# Mutating a minibinder against lactoylglutathione lyase

The binder covers a mixed surface on lactoylglutathione lyase from Lactobacillaceae: a helical stretch rich in arginine, flanked by loops and strands that offer both polar and hydrophobic side chains. Two helices of the 74-residue binder lie across it. All structures and outcomes here come from a prediction model, and nothing was measured in the lab.

Target sequence: MKARKLNIKTIPAQDTNRAYRFWRDVFDLPQVGAQSERRLAVDHEELSFVEGTPEKDFELLVRDHEAELEQHLKNNFVPIIKREERFGDKVALTVRDSEGNEVTIEGNRNK

Starting binder: QSEEELEKLEIARSGFRLYTSKARYYEARVQELEEMLEGGEGEEEEVEEALAEAIEELEEYPKDYIYYAEVLAQ

Predicted complex (target, then binder):
């Protein structure tokens, strides 16, 4: 998954390390520094994983097309709970992360 | 059975599959890297660092999938 922007960089979690691994492995967010530091970044800002309850307002903008996103989410056992068509030949796929946060992934609609 | 409980169970099923698959991957990677060190394959410091990182992951992923297994067992 080729992430380019995330609207909110503070991720609430019941288990911050579990959330870190999900966001690293499913959303393919780039690591900053050593692996043991558990630091991720996107669009020039680092994420913060903090104790908290799930939220629903996350928007992750990606360069991928819908077919690529669907296959990647399937390979990672992540169900798509909502699909929306958006302006400018965009598509938005909503998923839940390891903590129950709802993340809307906006990519490019296939043809 | 509430919508919230169904969501929690779906997250747990998904998470159990994800984190068990990752643990299995790192088990295989640890074995591969140990064989490389034994056989003198690759640059030793780079292989040792990769091995330490893979062992760290293998220690962490069971914590994740055990949590989800407990949720599913309720």
């Amino acid at each position: 998954m080729k992430a380019r922007k995330l609207n909110i960089k503070t991720i609430p979690a019941q288990d911050t390390n579990r959330a870190y691994r999900f966001w690293r492995d499913v959303f393919d967010l780039p690591q900053v520094g050593a692996q043991s530091e558990r630091r991720l970044a996107v669009d020039h800002e680092e994420l913060s994983f903090v104790e908290g309850t799930p939220e629903k307002d996350f928007e992750l903008l990606v360069r991928d097309h819908e077919a690529e996103l669907e296959q990647h989410l399937k390979n990672n056992f992540v169900p798509i709970i909502k699909r929306e068509e958006r302006f400018g030949d965009k598509v938005a796929l909503t998923v839940r992360d390891s903590e129950g946060n709802e993340v809307t992934i906006e990519g490019n609609r296939n043809k | 059975q509430s919508e919230e409980e169904l969501e929690k169970l779906e997250i747990a099923r998904s998470g159990f599959r994800l984190y068990t698959s990752k643990a299995r991957y790192y088990e295989a990677r640890v074995q591969e890297l140990e064989e490389m060190l034994e056989g003198g394959e690759g640059e030793e410091e780079e292989v040792e660092e990769a091995l330490a990182e893979a062992i760290e992951e293998l220690e962490e992923y069971p914590k994740d999938y055990i949590y989800y297994a407990e949720v599913l067992a309720q």

Each design adds mutations to the best design so far, initially the starting binder, and is compared with it. Mutated positions always belong to the binder.

## E7R/E56I

Problem: Glu7, in the first helix, forms a salt bridge with target Arg96 near target Glu102. Glu56, in the second, hydrogen-bonds to target Gln35. What do arginine and isoleucine do here?

Solution: Predicted binding is about the same, and neither mutation is kept. Arg7 rests against Arg96 despite their like charges, while Ile56 grazes Gln35. Both original polar contacts seem dispensable.

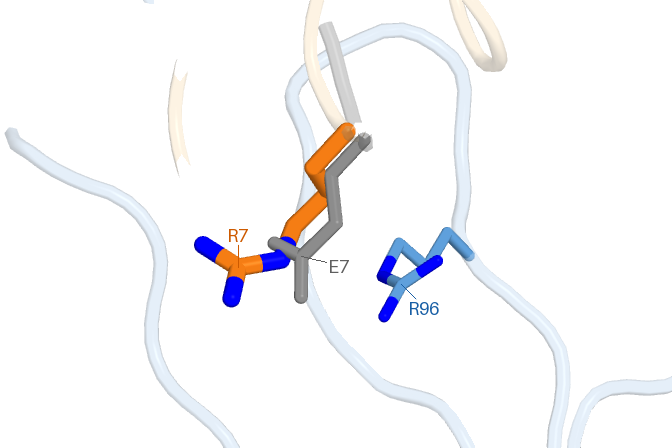
E7R beside target Arg96, with the old side chain gray, the new one orange and target residues blue. The close-ups each come from a single predicted structure, whose polar contacts are dashed; the text goes by what most predictions agree on, which may be fewer bonds.

## Y68F

Problem: Tyr68, in the second helix, lies against target Arg18 and hydrogen-bonds to the backbone of target Ser98. What follows from removing its hydroxyl?

Solution: The design is predicted to bind much more tightly and becomes the best so far. Phe68 contacts Arg18 and Ser98, and binder Tyr67 gains a hydrogen bond to target Gln14. The ring may settle better without a hydroxyl that must shed water and find a partner.

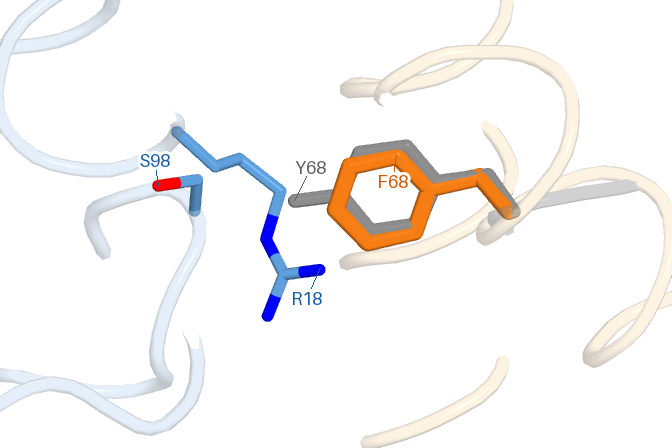
Y68F with target Arg18 and Ser98.

## E7I/L18F

Problem: Glu7 pairs with target Arg96, and Leu18, in the first helix, sits against target Phe22 and Asn76. How do isoleucine and phenylalanine fare?

Solution: A weaker binder is expected, so both are dropped. Ile7 touches Arg96 without a salt bridge. Phe18 additionally reaches target Asp25 and Val26, but binder Tyr19 loses its hydrogen bond to the Phe22 backbone. The ring may displace its neighbors, though this pair alone cannot assign the cause.

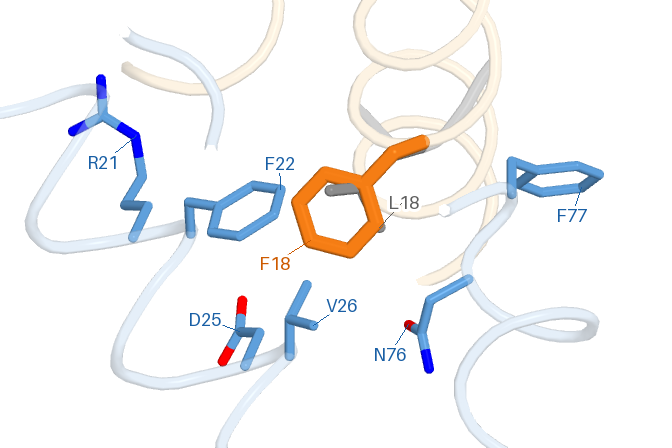
L18F among target Arg21, Phe22, Asp25, Val26, Asn76 and Phe77.

## E60G

Problem: Glu60, in the second helix, forms salt bridges with target Arg21 and Arg38. What happens without its side chain?

Solution: The design is predicted to bind about as tightly and is not kept. Gly60 scarcely reaches Arg21, while binder Tyr19 gains contact with target Ser98. The salt bridges may contribute little because water competes for the charges.

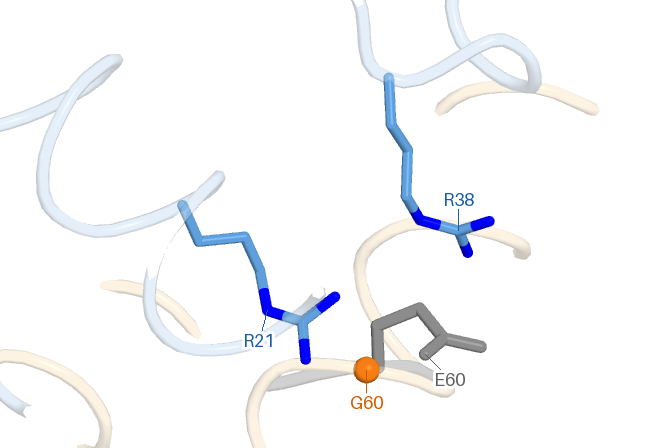
E60G with target Arg21 and Arg38.

## R17S/E53N

Problem: Arg17 lies against target Phe77, and Glu53 contacts target Gln35, including a backbone hydrogen bond. Does shortening both matter?

Solution: Expected binding hardly changes, and the best design so far stands. Ser17 and Asn53 keep these contacts, and binder Ser21 now meets Phe77. The long, charged side chains appear unnecessary.

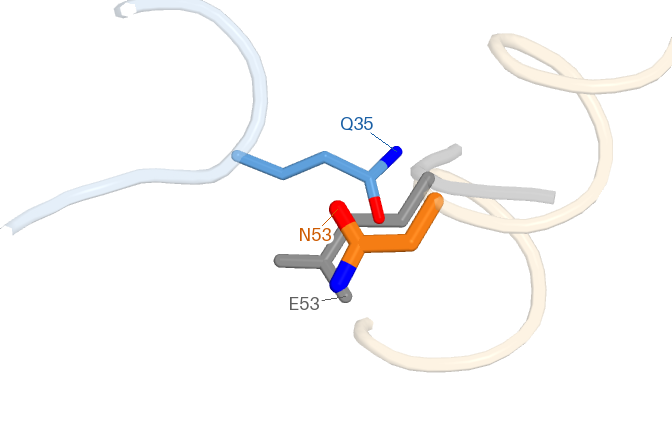
E53N beside target Gln35.

## K22S

Problem: Lys22, in the first helix, rests against target Asp25. What does serine do in its place?

Solution: This design is predicted to bind much more weakly and is discarded. The model cannot place it on the target with confidence. Lysine's reach and positive charge probably suit the acidic Asp25, and serine offers neither.

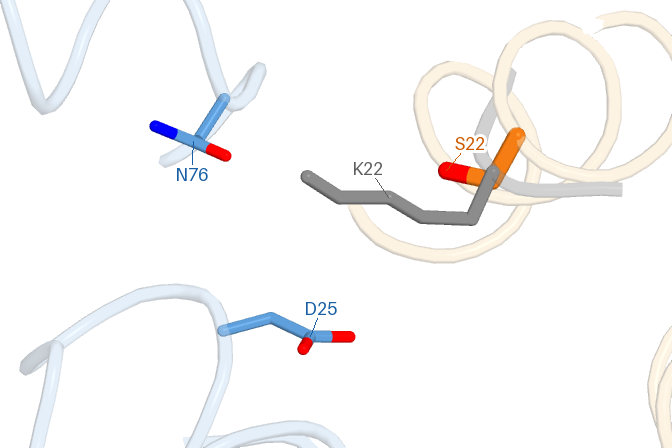
K22S drawn on the earlier design's pose, with target Asp25 and Asn76.

## E10Q/L18I

Problem: Glu10 touches target Pro79 and forms a salt bridge with target Arg96, while Leu18 contacts target Phe22 and Asn76. What comes of a neutral amide and a leucine isomer?

Solution: Binding is predicted to weaken, and neither mutation stays. Gln10 only brushes Arg96. Ile18 shifts to target Phe77 and Val78, and binder Tyr19 loses its hydrogen bond to the Phe22 backbone. Either the lost charge or isoleucine's branching close to the backbone could be responsible.

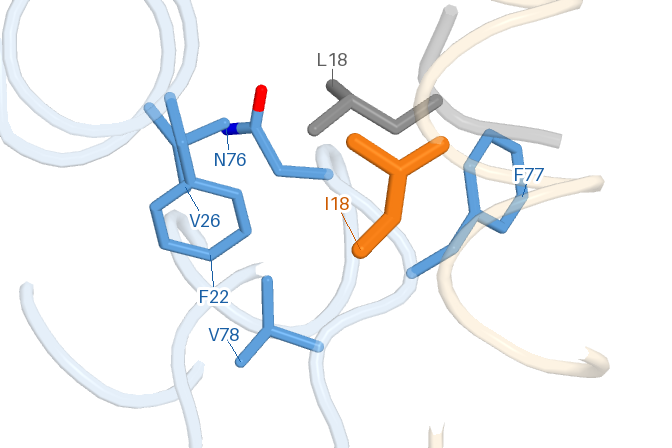
L18I among target Phe22, Val26, Asn76, Phe77 and Val78.

## E7I

Problem: Glu7 pairs with target Arg96 and lies near the like-charged target Glu102. What does isoleucine do alone?

Solution: The design is expected to be an equally strong binder and is not adopted. Ile7 still contacts Arg96, and relief from Glu102 may offset the lost salt bridge. This points to L18F as the likely liability in E7I/L18F.

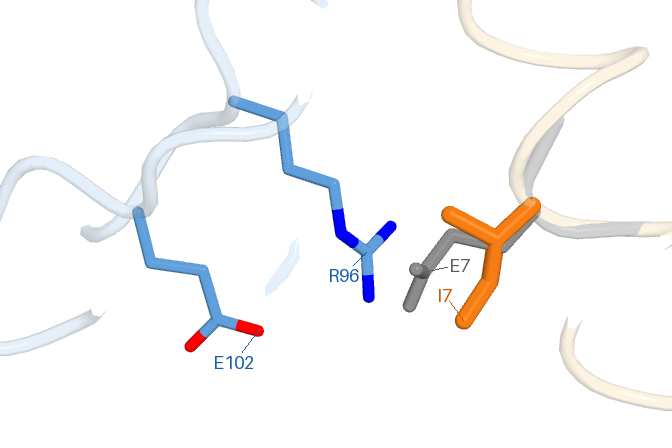
E7I with target Arg96 and Glu102.

## E57D/E60G

Problem: Glu57, in the second helix, forms a salt bridge with target Arg24 and a hydrogen bond to target Gln35. Glu60 pairs with target Arg21 and Arg38. What results from trimming both?

Solution: The design is predicted to bind more tightly, and both mutations join Y68F in the best design so far. Asp57 holds Arg24 but releases Gln35, and Gly60 hardly meets Arg21. In the first helix some backbone hydrogen bonds give way to packing, with Leu18 gaining target Phe77 and Tyr19 gaining target Phe22. Since E60G alone made little difference, E57D or the combination probably lets the helices seat better.

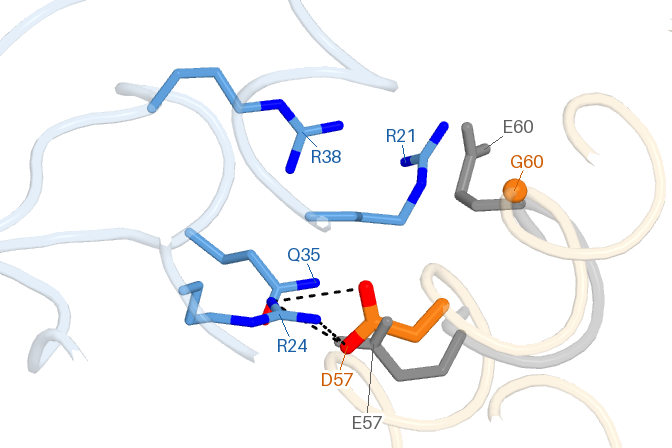
E57D/E60G with target Arg21, Arg24, Gln35 and Arg38.

## L18Q/Y67Q

Problem: Leu18 now nestles among target Phe22, Val26, Asn76 and Phe77, and Tyr67 lies on target Arg18. How does glutamine serve at both positions?

Solution: A much weaker binder is expected, and the pair is rejected. Gln18 retains Phe22 and hydrogen-bonds to the Asn76 backbone but leaves Val26 and Phe77. Gln67 finds no lasting partner, and binder Tyr19 loses contacts too. Polar amides probably replace the hydrophobic packing poorly, though the two effects cannot be separated.

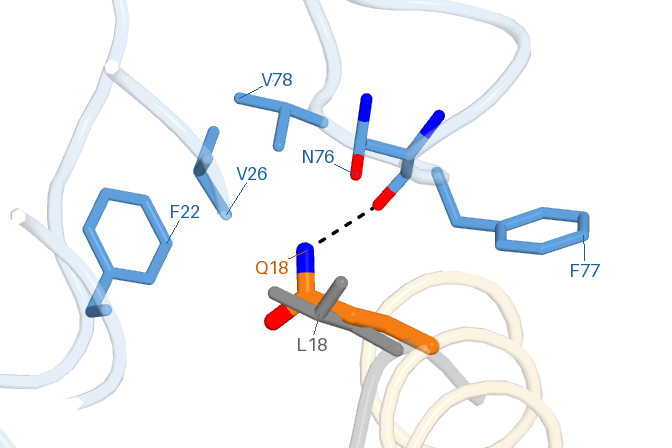
L18Q among target Phe22, Val26, Asn76, Phe77 and Val78.

## S21M

Problem: Ser21, in the first helix, just reaches target Phe77. What does the longer methionine bring?

Solution: It is predicted to bind much more weakly and is set aside. Met21 contacts target Asn76 and Phe77, but binder Glu7 and Ile11 lose their packing against target Arg96. The added bulk may lever the far end of the helix away.

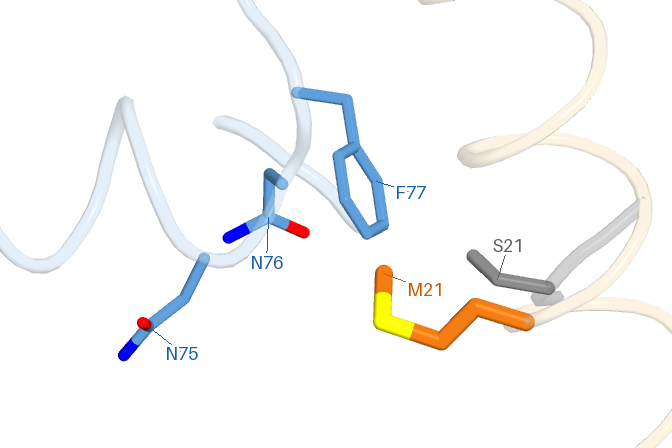
S21M with target Asn75, Asn76 and Phe77.

## E56D

Problem: Glu56 hydrogen-bonds to target Gln35 and now forms a salt bridge with target Arg38. Does a shorter acid change anything?

Solution: Predicted binding stays about level, and Glu56 remains. Asp56 makes the same interactions, suggesting that either length fits.

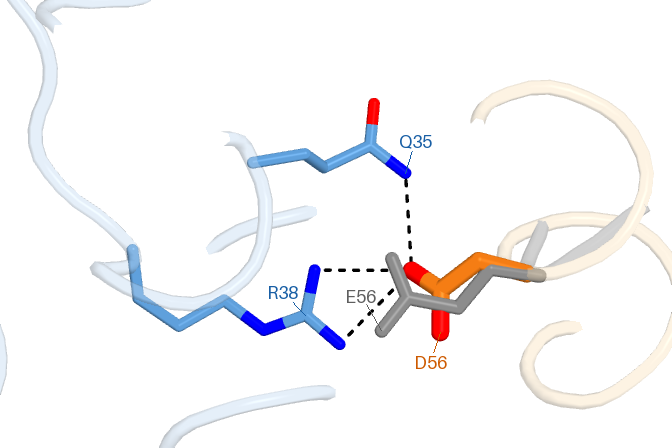
E56D with target Gln35 and Arg38.

## E56Q/D64A

Problem: Glu56 engages target Gln35 and Arg38. Asp64, in the second helix, lies on target Arg18 near target Asp15 and forms a salt bridge with target Arg21. What if both acids become neutral?

Solution: The design is expected to be a far weaker binder, has no reliable modelled pose and is dropped. Position 56 earlier tolerated losing its charge, so suspicion falls on D64A, although that was before Glu60 was removed.

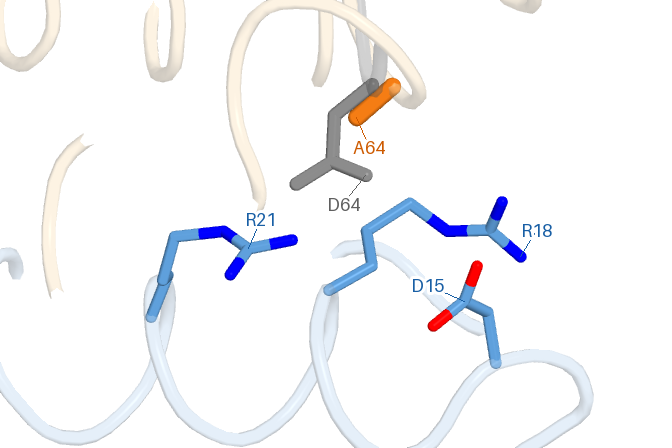
D64A drawn on the earlier design's pose, with target Asp15, Arg18 and Arg21.

## E53K/D64L

Problem: Glu53 hydrogen-bonds to target Gln31 and Gln35, while Asp64 sits by target Arg18 and Arg21. What do lysine and leucine do?

Solution: Much weaker binding is predicted, again without a trustworthy pose, and neither is kept. Both designs lacking Asp64 fare alike, suggesting that these arginines favor an acid, though each carries a second mutation. Lys53 also adds positive charge near an already basic surface.

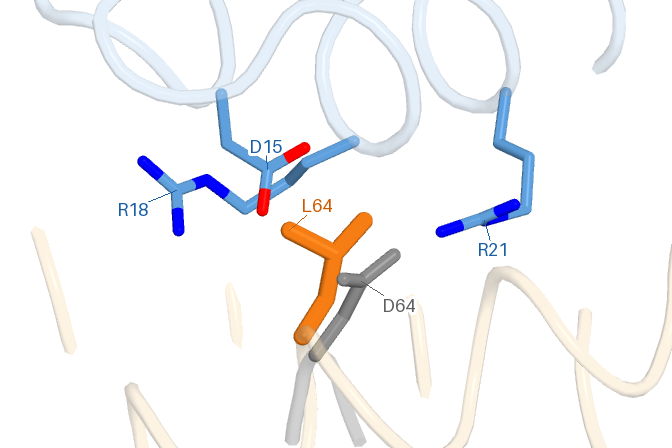
D64L drawn on the earlier design's pose, with target Asp15, Arg18 and Arg21.

## E56L/Y61M

Problem: Glu56 engages target Gln35 and Arg38. Tyr61, in the second helix, lies along target Arg21 and hydrogen-bonds to its backbone and to target Asp25. How do leucine and methionine compare?

Solution: The design is predicted to bind more weakly and is not carried forward. Leu56 touches Gln35 and Met61 touches Arg21, but their polar interactions are gone. Binder Leu18 also loses target Phe77. Tyr61's hydrogen bonds may help position the helices, though E56L could contribute.

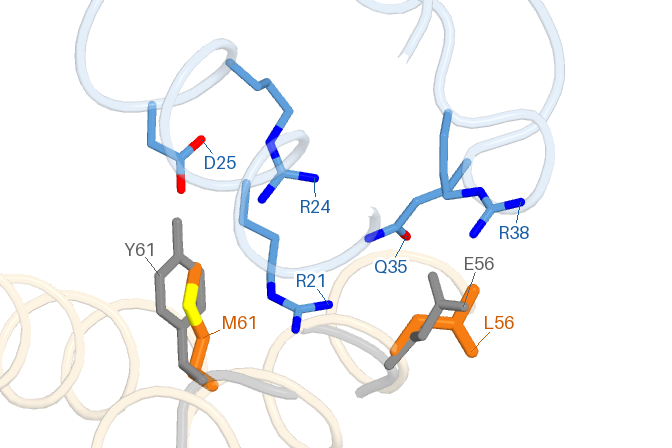
E56L/Y61M with target Arg21, Arg24, Asp25, Gln35 and Arg38.

## E56D/Y67N

Problem: Glu56 contacts target Gln35 and Arg38, and Tyr67 rests on target Arg18. What is the effect of aspartate and asparagine together?

Solution: A much weaker binder is expected, so the best design so far is unchanged. Asp56 keeps its partners. Asn67 trades ring packing for hydrogen bonds with target Asp15 and Arg18, and first-helix contacts with target Arg96 and Ser98 loosen. Because E56D alone had little effect, Y67N is the likely cause: Arg18 seems to favor a broad aromatic face.

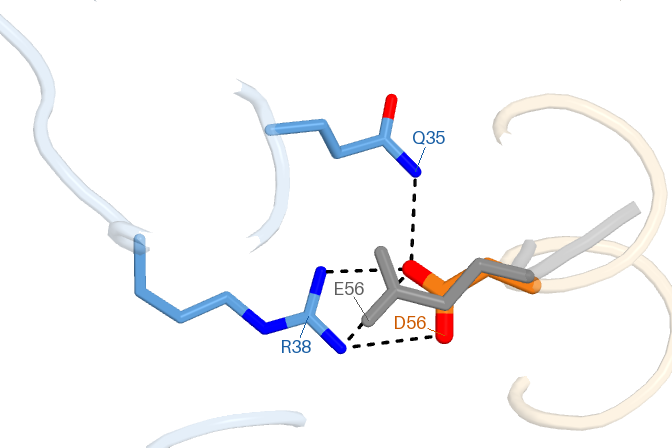
E56D with target Gln35 and Arg38.

## The best design and what the target wants

The overall best design is E57D/E60G/Y68F. It is predicted to bind much more tightly than the starting binder, with a confidently modelled interface.

Final binder: QSEEELEKLEIARSGFRLYTSKARYYEARVQELEEMLEGGEGEEEEVEEALAEAIEDLEGYPKDYIYFAEVLAQ

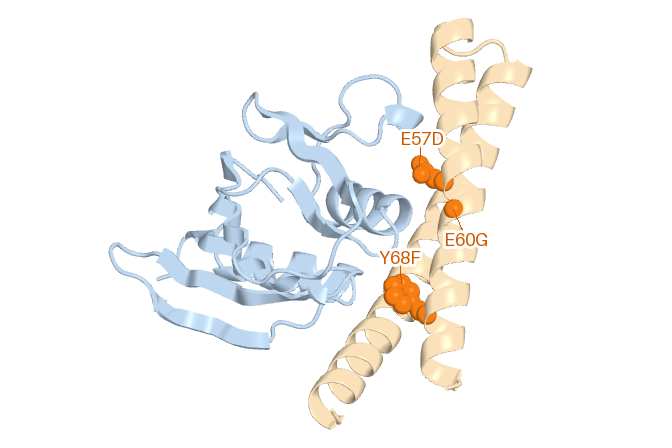
The final complex, with the target pale blue, the binder pale orange and side chains that differ from the start as orange spheres.

Around target Arg18 and Arg21, the predictions favor aromatic rings and an acid: binder Tyr67, Phe68 without a hydroxyl, and probably Tyr61 and Asp64. They also favor Asp57 facing target Arg24, at least alongside Gly60.

On the binder's first helix, they favor leucine at position 18 for the hydrophobic patch around target Phe22 and Phe77, a small residue at 21, and lysine at 22 beside target Asp25. Binder positions 7, 17, 53 and 56 each tolerate some substitution.

The predictions argue against bulk at binder position 21, shortening Lys22 to serine, replacing Asp64 with a nonpolar residue, and trading the packing of Leu18 or Tyr67 for polar amides.